Reading mutations in a minibinder for a Rhodococcus HNH endonuclease

Target, an HNH endonuclease from Rhodococcus (possibly one domain of it): MSNRPIICSICLKALDSKLDEDGVTYIHGEQHGDLGHQPDPIEAPADWRGACDFCSTDQAAWELPAKTFTAINNHISAENWAACNTCAALIEKNQWNALVRRVKAQYLEKHPGLFPTDIAALETQLKTLYRDLRKNITGGMTPL

Starting binder, 92 residues: MNYQVYKFENGKLRLLFINAEPLLKKVPVTRREIEKVLKEASEVLEKNPIAYVRKRGRIIYFIKYKDAIYIFASPSDVSEEEAKRILEKFFQ

The two are predicted to dock like this:
């Protein structure tokens, strides 16, 4: 409750902060690139849901119930996943390959310098991660 | 950058450091969230030098050093390399 993050009121993304002699300055995270607006900091409202666990871009809107599991490499998948409207629609239609393509495309937009081998590795990792997630889904999606 | 550093040693989770906004009470990642995954983190760290949880744009990294697990938690999606550089300052 008292630990709600500071977000930008314009794009609803969590803001980072830096402390200097003039106080706290809120900035967009570098991972987001150029968002075309200055940060407008507010405390996240109670209905703010954070970023989609699939695409990391859009705001989460749905909860996919899942057990905790150890994913490939060093990734721990902690309990339920949150999905935005677009990712949730793909999951409802059982279109997991389309979901991989969507998430890959959005990642490449944010990281335009990746080599082809890195891109192939990303795709393989996403397919493996989502295969493991599907084994651990415990129910249907519900609204957040 | 907002983050917390924890140390898990001898079954106890200790907060070592908070780098947080002066205008807010606390960093949004809680001790309870870390405790929920410590078993899985310990298991991953048997085979990997680092483990992580990413949830709703937040990140937690776990690194084993000697007999302890050091934990970096941030409300931002901080890179593994940056988290390691920060955590290494706390290794004893």
């Amino acid at each position: 409750m008292s630990n709600r993050p500071i977000i930008c009121s314009i794009c609803l993304k969590a803001l980072d902060s830096k402390l200097d002699e003039d106080g706290v300055t809120y900035i967009h995270g570098e991972q987001h690139g150029d968002l075309g607006h200055q940060p407008d900091p507010i405390e996240a409202p109670a209905d703010w849901r954070g970023a989609c666990d699939f695409c990391s871009t859009d705001q989460a809107a749905w909860e996919l119930p899942a057990k905790t599991f150890t994913a490939i490499n060093n990734h721990i998948s902690a309990e339920n996943w949150a999905a935005c409207n677009t990712c949730a629609a793909l999951i409802e239609k059982n279109q997991w390959n389309a979901l991989v393509r969507r998430v890959k495309a959005q990642y490449l937009e944010k990281h335009p310098g990746l080599f082809p081998t890195d891109i192939a590795a990303l795709e393989t990792q996403l397919k493996t991660l989502y295969r493991d997630l599907r084994k651990n889904i415990t129910g249907g999606m519900t609204p957040l | 950058m907002n983050y917390q550093v924890y140390k898990f040693e001898n079954g106890k989770l200790r907060l070592l450091f908070i780098n947080a906004e002066p205008l807010l009470k606390k960093v949004p990642v809680t001790r309870r969230e870390i405790e929920k995954v410590l078993k899985e983190a310990s298991e991953v760290l048997e085979k990997n030098p680092i483990a992580y949880v990413r949830k709703r744009g937040r990140i937690i990294y776990f690194i084993k050093y000697k007999d302890a697990i050091y934990i970096f938690a941030s409300p931002s999606d901080v890179s593994e390399e940056e988290a390691k550089r920060i955590l290494e300052k706390f290794f004893q």

In the starting complex, the binder's third strand and first helix meet target residues T68 to N80, and the loop after that strand reaches target R49 to D53. Other binder loops lie near the target's N3, I6, D16, S17, V24 and Y26. Every structure and binding change here is a computational prediction, not an observation. Each round mutates the parent sequence, meaning the best binder so far, and is compared with it.

1. Problem: Binder S76, in a loop, only grazes target D16. What does S76T do? Solution: It is predicted to be helpful and enters the parent sequence. The threonine rests against target A14. Its extra methyl group probably supplies a small nonpolar contact while the hydroxyl is kept.

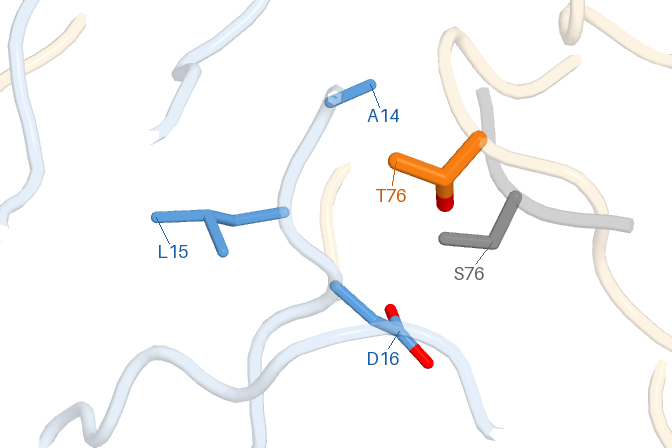
S76T near target A14, L15 and D16, with the old side chain gray, the new one orange and target residues blue. Here and below, any dashes link polar atoms that lie close in one sampled model; the description keeps to bonds found in a majority of the models.

2. Problem: Binder Y52, in the third strand, forms backbone hydrogen bonds with target N74 and I76 and lies against N74 and H75. How does Y52F fare? Solution: Predicted affinity is far lower, and no reliable bound arrangement emerges. Only a hydroxyl is removed, so that group may matter for the local fit or the binder's fold, although the backbone bonds do not explain why.

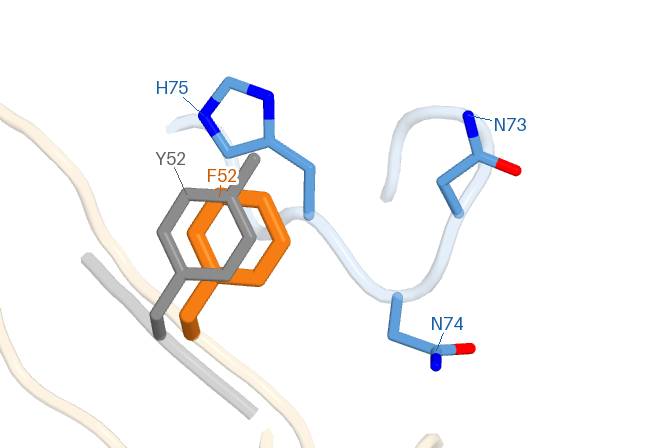
Y52F beside target N73, N74 and H75.

3. Problem: Binder loop residue E21 hydrogen bonds to target S17 and touches S17 and Y26, while binder P28 just brushes target N3. What follows from E21F/P28Y? Solution: The pair is predicted to be harmful. F21 meets target V24, Y28 meets P5, and binder N2 gains a hydrogen bond to S17. Losing glutamate's polar contact or proline's rigidity could outweigh these gains, but the two mutations cannot be judged separately.

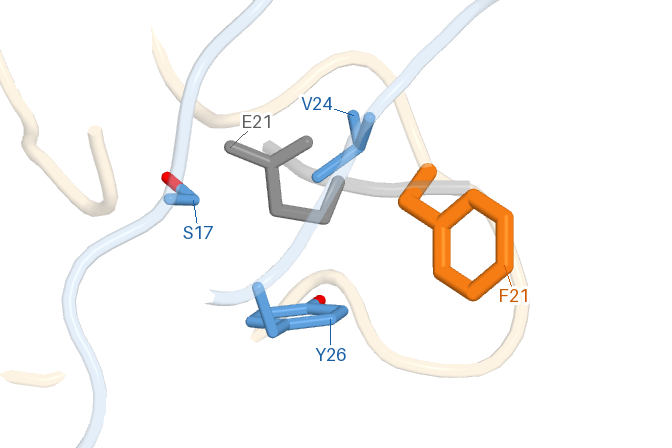
E21F with target S17, V24 and Y26.

4. Problem: Binder Y52 still pairs with the target backbone and leans on N74 and H75. What is the effect of Y52K? Solution: The mutation is predicted to be very harmful, leaving the binder without a dependable placement. Neither a flexible, charged chain nor a plain phenyl ring substitutes here, which suggests that the position needs tyrosine's ring and hydroxyl together.

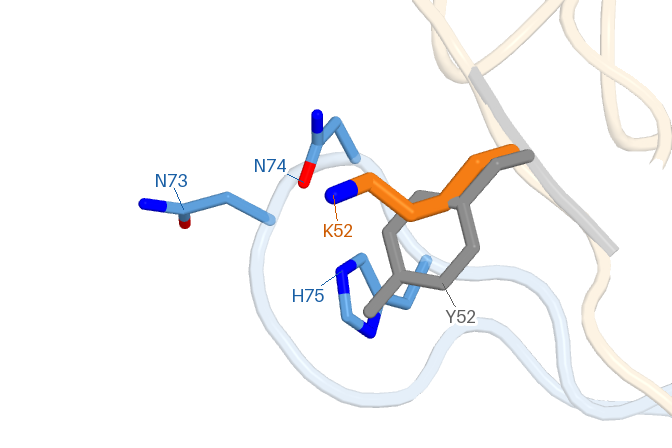
Y52K beside target N73, N74 and H75.

5. Problem: Binder I50, in the loop before the third strand, makes a backbone hydrogen bond to target N74. What happens with I50Y? Solution: Predicted affinity is much lower, and the complex cannot be modelled with confidence. Tyrosine could make the same backbone bond, so the cause may be a large ring disturbing the loop that leads into the paired strand.

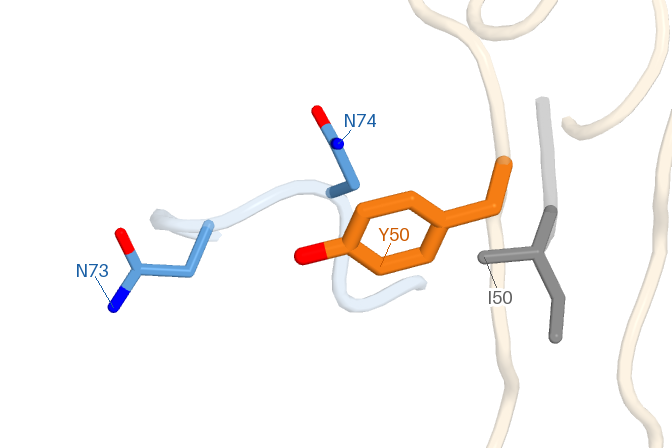
I50Y near target N73 and N74.

6. Problem: Binder E40, on the first helix, lies against target T68 and I76. How does E40Y compare? Solution: Predicted affinity is higher, and the parent sequence now carries E40Y/S76T. Y40 touches the same two residues, while hydrogen bonds appear from binder N48 to target N74 and from binder T76 to target D16. An aromatic ring probably covers this largely nonpolar patch better than a carboxylate does.

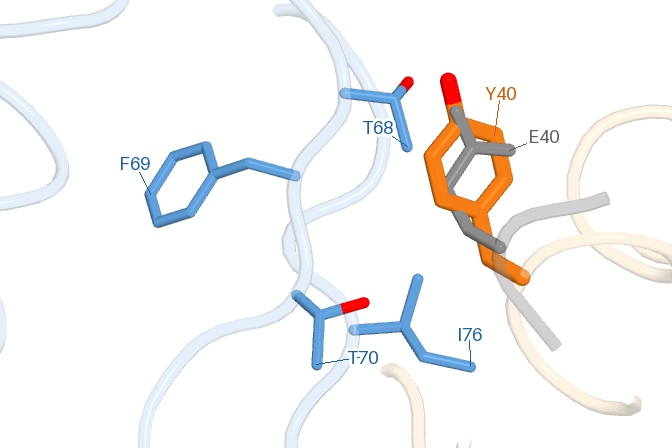
E40Y with target T68, F69, T70 and I76.

7. Problem: Binder V53, in the third strand, sits against target I76. What does V53Q bring? Solution: It is predicted to be strongly harmful. The glutamine contacts target A78 instead, and binder M1 loses a backbone hydrogen bond to target S17. Valine is branched, nonpolar and well suited to strands, so a longer polar side chain likely gives up both the fit against I76 and some strand stability.

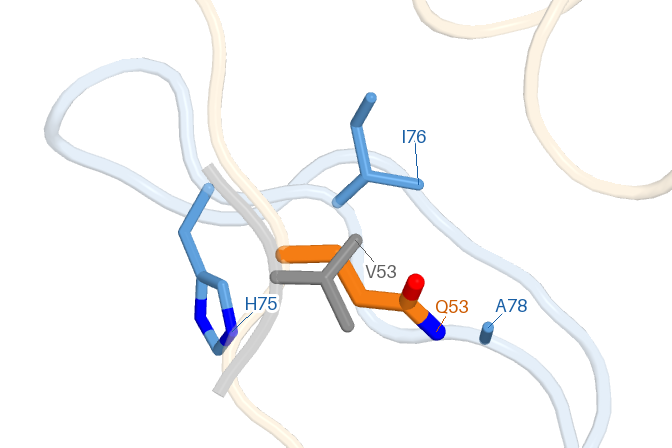
V53Q near target H75, I76 and A78.

8. Problem: Binder Y40 covers target T68 and I76. What is expected of Y40M? Solution: Predicted affinity is lower. Methionine keeps both contacts and also reaches target F69 and T70, but binder V44 shifts from target T70 to I76, and the hydrogen bond from binder T76 to target D16 disappears. A flexible chain may touch more residues yet fit less well than a rigid ring.

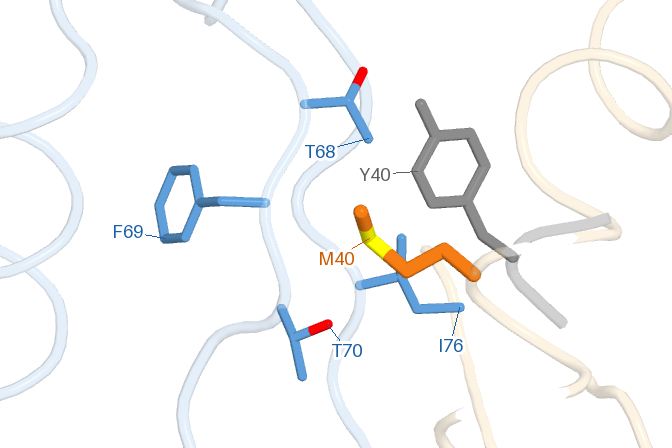
Y40M with target T68, F69, T70 and I76.

9. Problem: Binder N19, in the second strand, has no lasting contact with the target. Does N19P matter? Solution: It is predicted to be harmful. The proline makes no steady contact either. Binder D77 now touches target Q31, but binder E21 leaves target Y26, L24 leaves I6, and M1 loses its backbone bond to S17. Proline restricts the backbone and lacks an amide hydrogen, so it may distort the strand and displace the following loop.

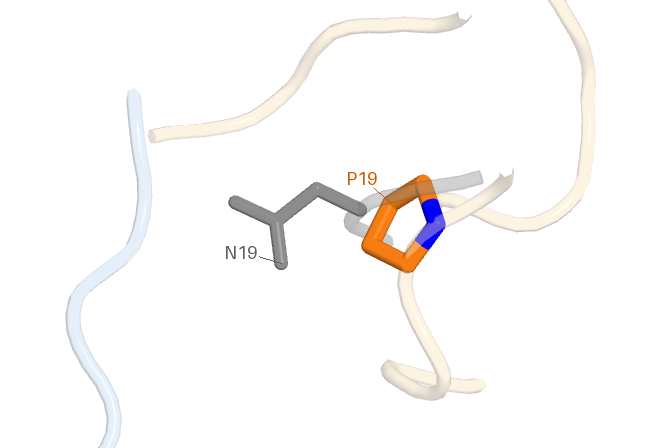
N19P, with the old binder laid onto the new pose and no target residue close enough to draw.

10. Problem: Binder loop residue R56 nestles against target G50, A82 and L144, with backbone hydrogen bonds to A51 and D53. What does R56G do? Solution: Predicted affinity is far lower. Of those contacts, only the D53 bond survives. Binder M1 and T76 also lose hydrogen bonds, though N2 gains one to target D16 and K26 forms a salt bridge with target E43. Glycine probably leaves a gap and loosens the loop.

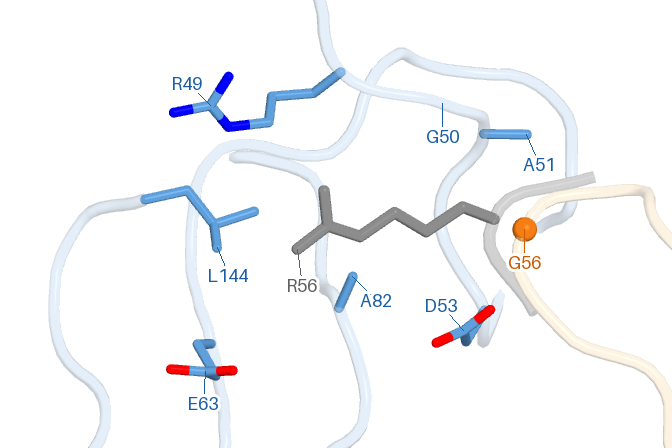
R56G amid target G50, A51, D53, A82 and L144.

11. Problem: On the binder's first helix, R32 makes no steady target contact and Y40 covers target T68 and I76. How does R32L/Y40D fare? Solution: The combination is predicted to be harmful. L32 also stays clear of the target, and D40 touches only I76. Binder M1 gains contact with target D16 as binder T76 loses its bond there. A short, charged side chain plausibly covers the patch poorly, but R32L may contribute too.

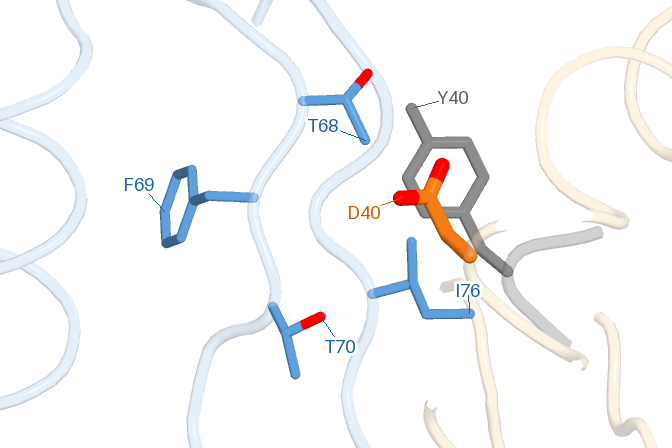
Y40D with target T68, F69, T70 and I76.

12. Problem: Neither binder R32, in the helix, nor D77, in a loop, touches the target consistently. What comes of R32K/D77E? Solution: Predicted affinity is higher, and both join the parent sequence. K32 makes no steady contact, while E77 reaches target Q31. Binder M1 and N2 gain contacts with target D16, and K26 with N3, although hydrogen bonds from binder M1 to S17 and binder T76 to D16 are lost. Glutamate's extra length may help, but neither mutation is tested alone.

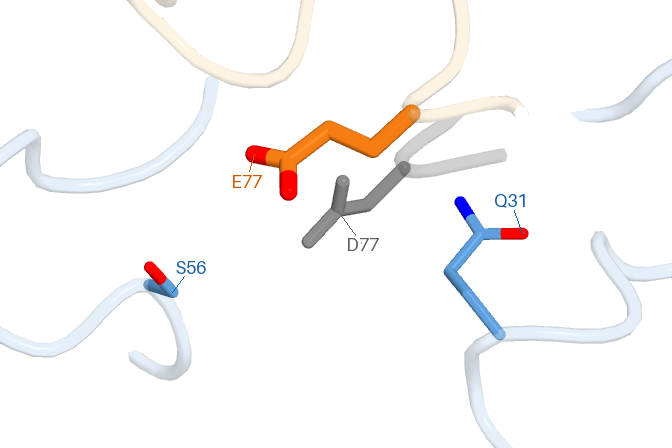
D77E near target Q31 and S56.

13. Problem: Binder R56 lies against target G50, A82 and L144 and bonds through its backbone to A51 and D53. What about R56M? Solution: It is predicted to be harmless, with no clear gain, so the parent sequence keeps arginine. Methionine touches target G50, A60 and A82 and retains the D53 bond, but not the A51 bond or the L144 contact. Set beside glycine, this suggests that a long side chain matters more than positive charge.

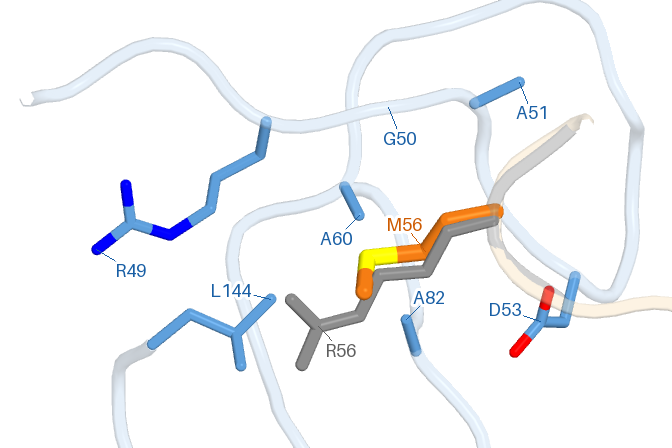
R56M amid target G50, D53, A60, A82 and L144.

14. Problem: Binder L24, in a loop, fits against target P5, I6 and E43. What is the result of L24H? Solution: Predicted affinity is lower. Histidine holds on to I6 alone. Its flat, polar ring probably matches the nonpolar surface of P5 and I6 less well than leucine does.

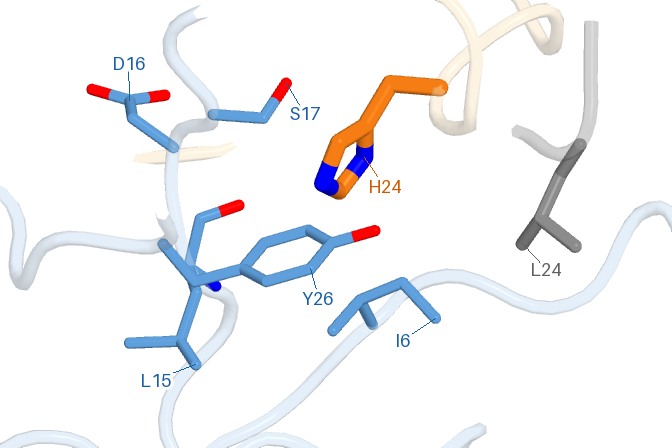
L24H near target I6, L15, D16, S17 and Y26, with the old binder laid onto the new pose.

15. Problem: Binder loop residue K26 rests against target N3. What does K26R change? Solution: Predicted affinity is about the same, and lysine stays in the parent sequence. Arginine touches N3 as well, so either long, positively charged side chain seems adequate.

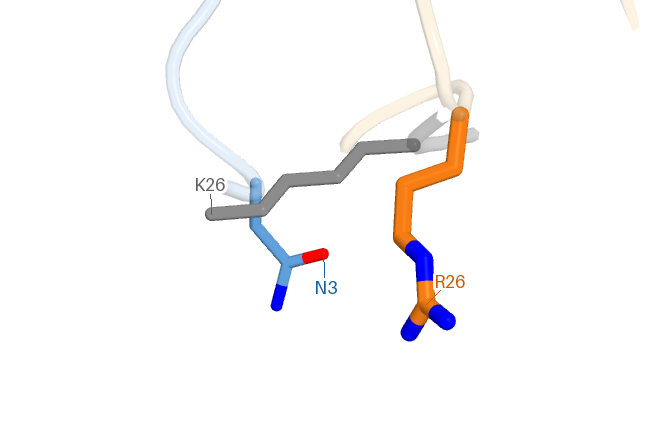
K26R beside target N3.

16. Problem: Binder G57, in the loop after the third strand, is only lightly in contact with target A51. How does G57V fare? Solution: It is predicted to be very harmful. The binder shifts, bringing V57 against target P5 and A14. Binder M1 and N2 lose their hold on target D16 and S17, which binder E77 and T76 now contact, and M1 moves to target L19. The loop may need glycine's small size or its freedom to adopt unusual backbone angles.

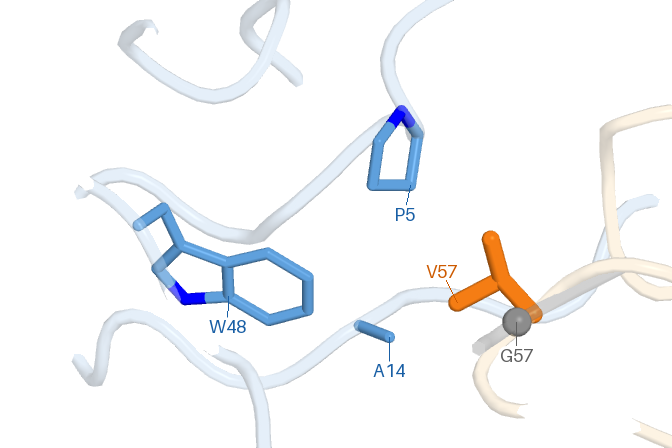
G57V near target P5, A14 and W48, with the old binder laid onto the new pose.

The best design overall comes from round 12 and carries R32K/E40Y/S76T/D77E. Its predicted affinity is far higher than that of the starting binder, and its interface is modelled with confidence.

Final binder: MNYQVYKFENGKLRLLFINAEPLLKKVPVTRKEIEKVLKYASEVLEKNPIAYVRKRGRIIYFIKYKDAIYIFASPTEVSEEEAKRILEKFFQ

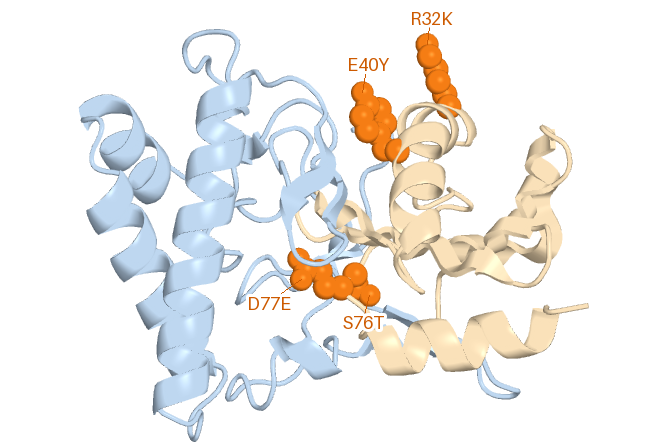
The final complex, with the target pale blue, the binder pale orange and the side chains that differ from the start as orange spheres.

Against this target, the predictions favor a binder strand paired with target N74 to I76, with tyrosine at binder position 52, a compact nonpolar valine at 53 and isoleucine retained at 50. They prefer tyrosine at binder position 40, over target T68 and I76. Binder position 56 needs a long side chain, arginine or methionine, against target G50 and A82, followed by glycine at 57.

Elsewhere, the predictions favor binder L24 against target P5 and I6, binder T76 against target A14, and either lysine or arginine at 26. Binder E77, beside target Q31, is supported only together with K32. The changes to avoid are the substitutions tried at binder positions 50, 52 and 53, glycine at 56, valine at 57, histidine at 24, proline at 19 and the aromatic pair at 21 and 28. Touching more target residues does not by itself raise predicted affinity.